The target was the sensory transduction regulator from Tsukamurella.

Target sequence: MSDPGARFDVLRRRLESALGTVVPLRRDGEGTIRIEFGEAPASVQVYELTDGIDVYAVTQVIALDLPLTDQLVSDVEAAGESVQFGTLRLMRREVSADLVLQYTFPASELGGDALRDFVAFLLSQGLNARKRLVA

Starting minibinder sequence: SLKEEIKRLAIEGFRMMKENGSSLKEVKRFLKKNIDDAVGSFIDFLVYLAFNKGYSVEEFEKELKELLS

All structures and binding outcomes described here came from prediction, and none was measured.

## Step 1: K3Y

K3Y, in binder helix 1, was predicted to diminish binding sharply. The lysine had rested against target D51 and hydrogen-bonded to its backbone, whereas tyrosine found no lasting contact. Binder S41 gained a backbone hydrogen bond to target Y103, but this apparently could not replace the flexible lysine's hold on the loop. The starting design remained the baseline.

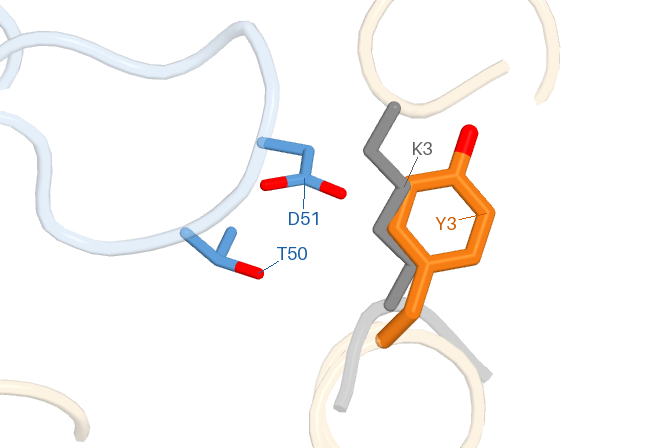
K3Y beside target T50 and D51, with the old side chain gray, the new one orange and target residues blue. Here and below, any dashes link polar atoms that lie close in one sampled model; the text follows the consensus of the predictions, so the two can differ.

## Step 2: E63K

With E63K in helix 4, computed binding stayed about level. The glutamate had no steady partner, while lysine formed a salt bridge with target E109. Exposed charge pairs often gain little over their interactions with water, which may explain the result. The mutation was not kept.

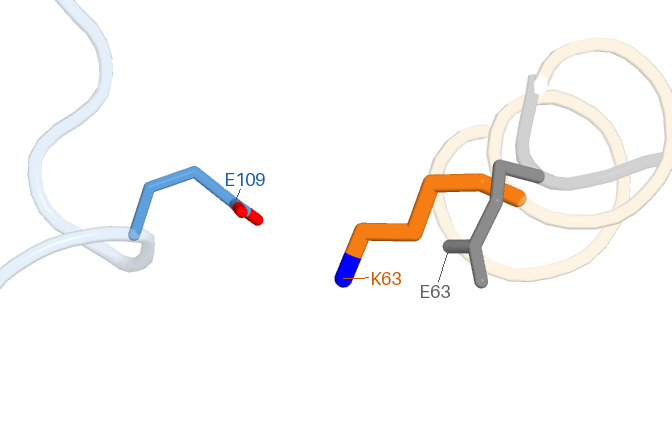
E63K with target E109.

## Step 3: R15K

R15K in helix 1 left the design about as likely to bind, by the model, and was set aside. Neither side chain made sustained contact with the target, and the positive charge was conserved.

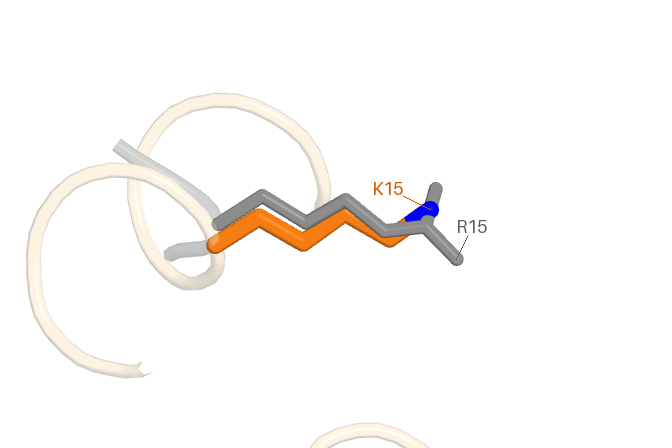
R15K, with no target residue near enough to be drawn.

## Step 4: V39L

Computed binding went down with V39L in helix 3, so valine stayed. Both side chains lay against target L49, but binder L2 lost its contact with target T50. The longer leucine may have nudged this edge of the interface out of position.

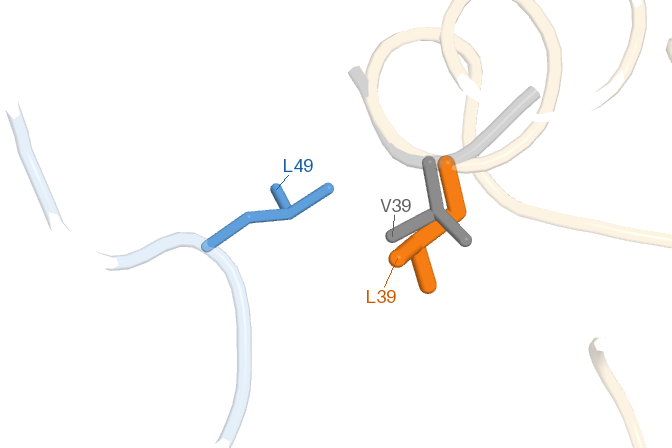
V39L next to target L49.

## Step 5: L49A

The binder mutation L49A, in helix 3, was predicted to make little difference and was not retained. Leucine had only grazed target E109, so little seemed lost when alanine fell out of reach. Binder D37 settled against target R89 and binder S41 gained a backbone hydrogen bond to target Y103, without evident benefit.

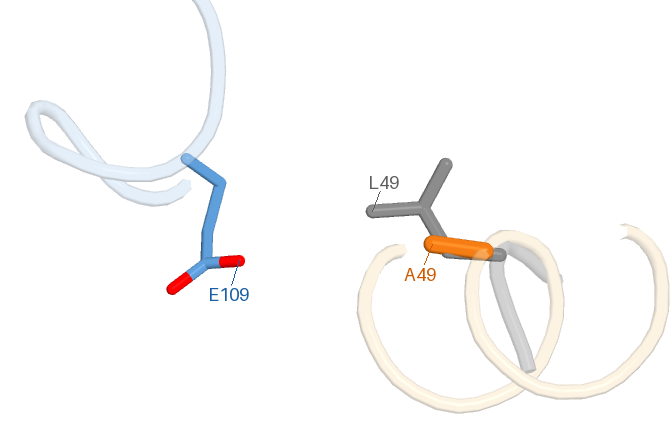
Binder L49A near target E109.

## Step 6: F45H

F45H in helix 3 made the design far less likely to bind, by the model. Phenylalanine had nestled among target Y103, F105, P106, E109, L110 and F118. Histidine hydrogen-bonded to Y103 but no longer reached E109 or L110. A smaller, more polar ring probably suited this largely hydrophobic pocket poorly, and F45 was retained.

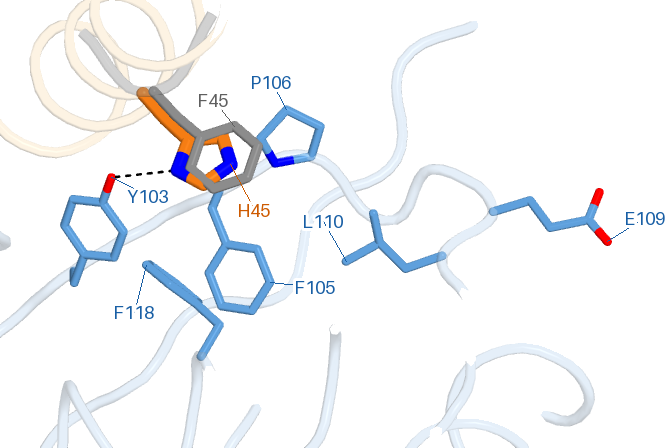
F45H among target Y103, F105, P106, E109, L110 and F118.

## Step 7: D37E

Computed binding held roughly steady after D37E in helix 3. The aspartate's salt bridge with target R89 gave way to a hydrogen bond and close contact between glutamate and target T87. One polar interaction seemingly stood in for another, and the baseline was unchanged.

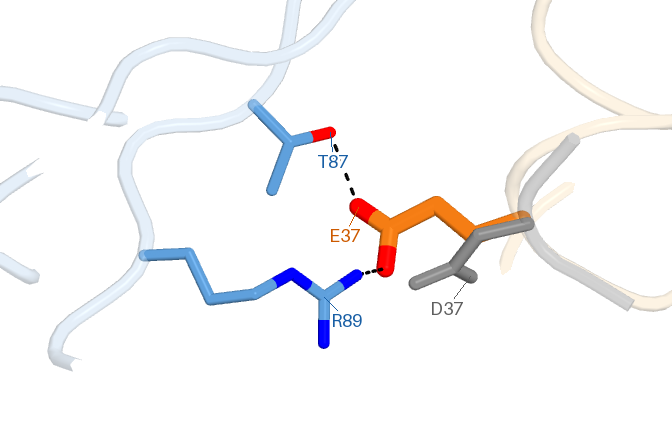
D37E with target T87 and R89.

## Step 8: K25Q

K25Q in helix 2 was predicted to boost binding. Lysine had hydrogen-bonded to the backbone of target E81, and glutamine kept that link while also engaging the backbone of target V83. An amide can both donate and accept hydrogen bonds, which plausibly suited the exposed backbone where the target helix gave way to a loop. K25Q entered the baseline.

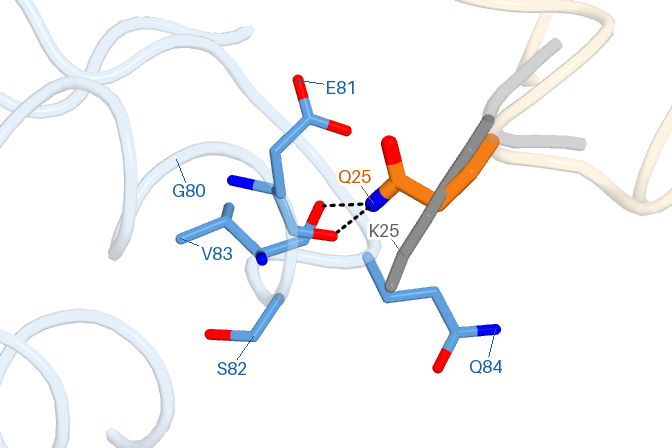
K25Q alongside target residues G80 to Q84.

## Step 9: F42M

With F42M in helix 3, computed binding went down steeply. Phenylalanine had covered target L49, I53, V55 and P106. Methionine kept L49, P106 and the main-chain hydrogen bond to target T104, but lost I53 and V55, while binder K3 slipped off target T50. The flexible chain may have seated less firmly on this hydrophobic patch than the rigid ring. The mutation was dropped.

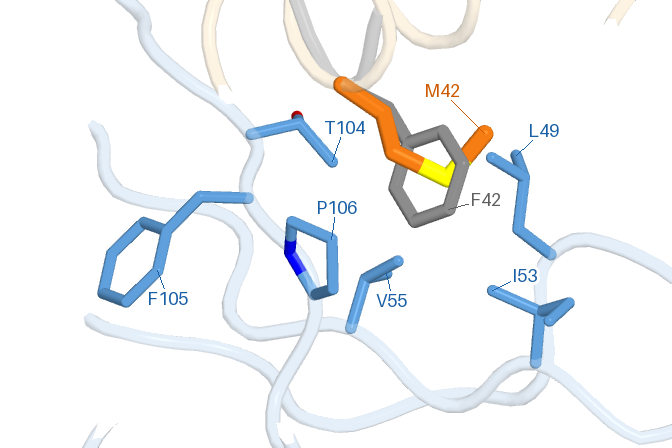
F42M with target L49, I53, V55 and T104 to P106.

## Step 10: L24F

L24F in helix 2 made the design more likely to bind, by the model. Leucine had only brushed target Q84 and F85, whereas phenylalanine lay firmly against both. Binder Y48 also gained a hydrogen bond and close contact with Q84. The broad aromatic face probably filled spare room beside this loop. L24F joined K25Q in the baseline.

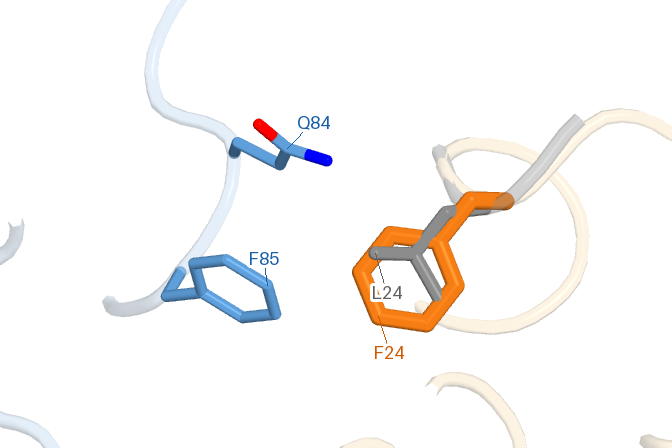
L24F beside target Q84 and F85.

## Step 11: F42V

F42V left computed binding about where it was and was not adopted. Like methionine, valine lost target I53 and V55 while keeping L49, P106 and the main-chain bond to T104, so those losses alone could not explain step 9. Valine, however, also pressed against target T104 and F105. Elsewhere, binder V39 gained contact with target L49, while binder K3 and L67 parted from target T50 and I53, respectively. A compact, branched side chain may have compensated by fitting closely against the target strand.

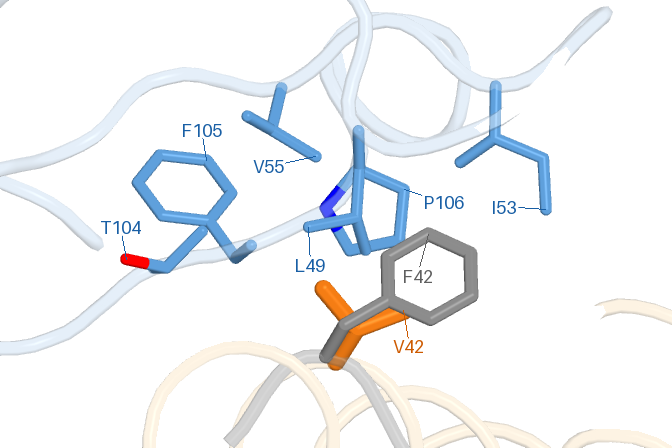
F42V amid target L49, I53, V55 and T104 to P106.

## Step 12: F42G

By the model, F42G made binding far less likely, and it was discarded. Where phenylalanine had spanned target L49, I53, V55 and P106, the glycine variant could not be placed reliably at all. Removing the side chain probably both emptied the hydrophobic patch and loosened helix 3.

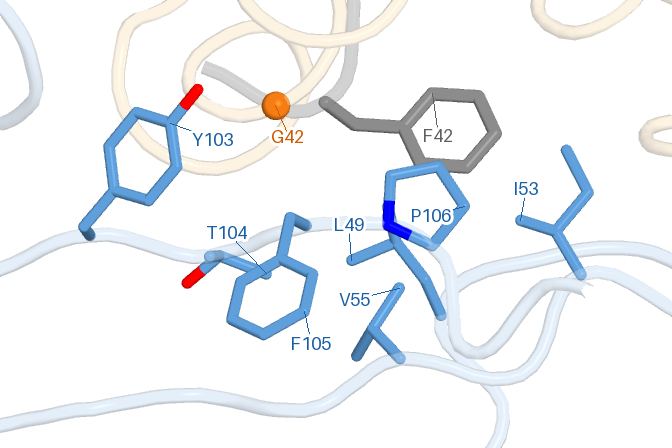
F42G with target L49, I53, V55 and Y103 to P106.

## Step 13: F45H

Tried again on the baseline carrying L24F and K25Q, F45H was predicted to diminish binding greatly. Histidine hydrogen-bonded to target Y103 and E109 but gave up the phenylalanine's snug fit against E109 and L110. Polar bonds again seemed a poor exchange for buried nonpolar surface, and the baseline stood.

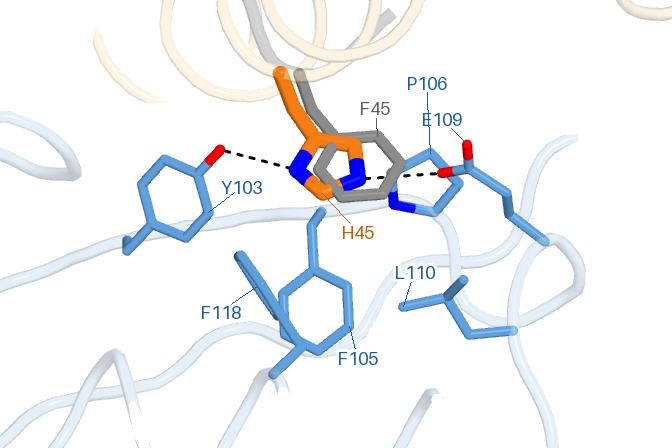
F45H surrounded by target Y103, F105, P106, E109, L110 and F118.

## Step 14: D44S

D44S in helix 3 sent computed binding far down and was rejected. Aspartate had hydrogen-bonded to target Y103, which serine scarcely reached. Binder S41 gained contact with target T104 but lost its backbone bond to Y103, and binder Y48 no longer leaned on target Q84. The carboxylate may therefore have steadied a wider network around the target tyrosine.

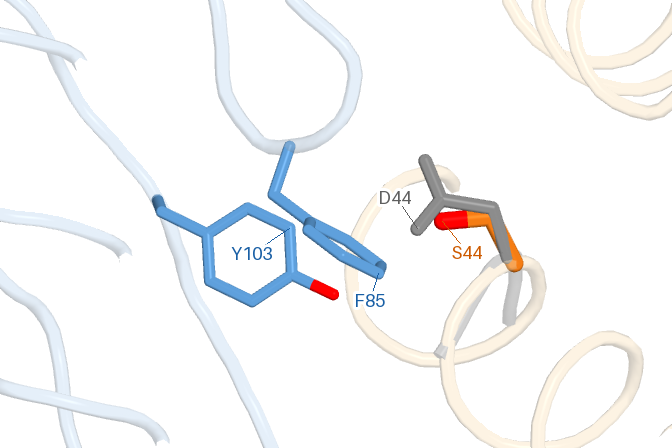
D44S near target F85 and Y103.

## Step 15: F42M

F42M, now in the presence of L24F, again left the design much less likely to bind, by the model. Target I53 and V55 were uncovered as before, and binder K3 lost target T50. Binder V39 gained contact with target L49, but methionine lacked the close fit to target T104 and F105 seen with F42V, which may account for the difference. F42 stayed.

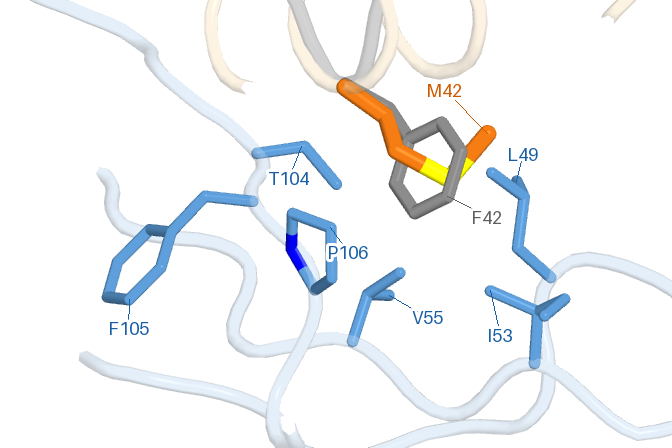
F42M beside target L49, I53, V55 and T104 to P106.

## Step 16: A38L

A38L in helix 3 was predicted to diminish binding severely and was not carried forward. Alanine and leucine both merely skimmed target Y47 and T104, so the contacts did not explain the result. One possibility is that there was too little room for the larger side chain.

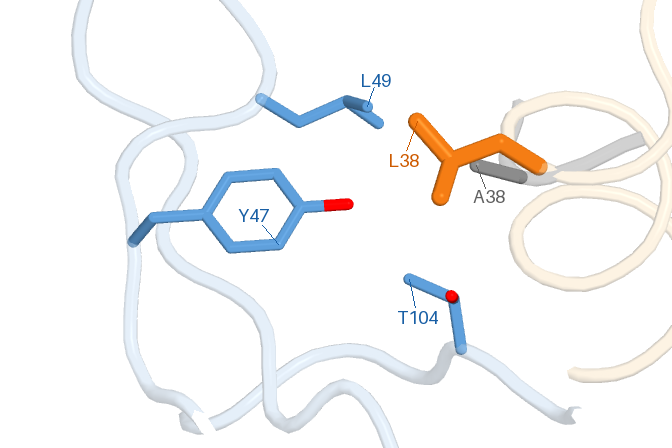
A38L near target Y47, L49 and T104.

## Step 17: F24P

Computed binding went down drastically with F24P, and F24 was kept. The ring that had rested on target Q84 and F85 was gone, and no trustworthy bound arrangement emerged. Proline, which lacks a backbone NH, may also have distorted helix 2.

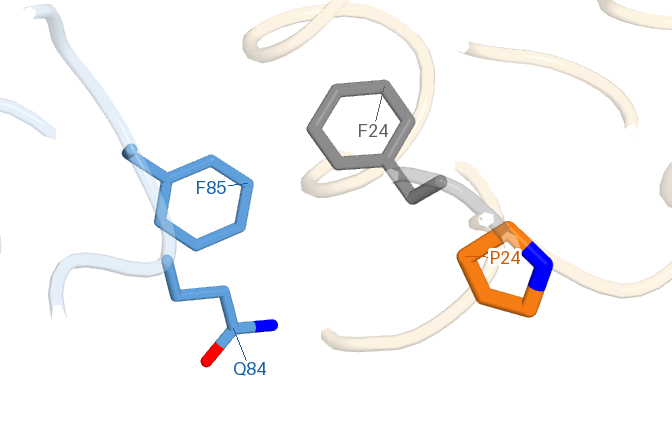
F24P with target Q84 and F85.

## The final design

The best design carried L24F and K25Q and, by the model, was far more likely to bind than the start, with a confidently predicted interface.

Final sequence: SLKEEIKRLAIEGFRMMKENGSSFQEVKRFLKKNIDDAVGSFIDFLVYLAFNKGYSVEEFEKELKELLS

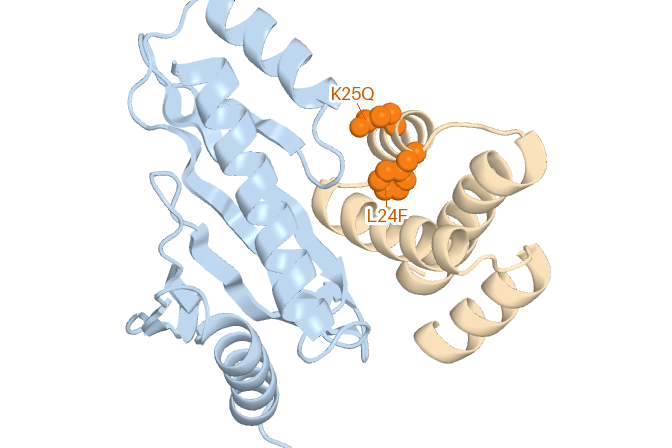
The final complex, with the target pale blue, the binder pale orange and the side chains changed by L24F and K25Q as orange spheres.

## What this target wants

The predictions favored a hydrophobic center on binder helix 3. Position 45 preferred phenylalanine in the pocket formed by target Y103, F105, P106, L110 and F118. Position 42 accepted phenylalanine or valine against target L49 and P106, with its main chain bonded to target T104. Alongside them, binder D44 supplied a hydrogen bond to target Y103.

Around this center, the predictions favored a close grip on the target's loops: an aromatic ring at binder position 24 against Q84 and F85, an amide at 25 for the backbone of E81 and V83, and lysine at 3 for the backbone of D51. Adding or trading away a salt bridge at binder position 63 or 37 mattered little, as did the mutations at 15 and 49.

In the binder, the predictions disfavored histidine at 45, methionine or glycine at 42, serine at 44, the extra bulk of leucine at 38 or 39, tyrosine at 3 and proline at 24.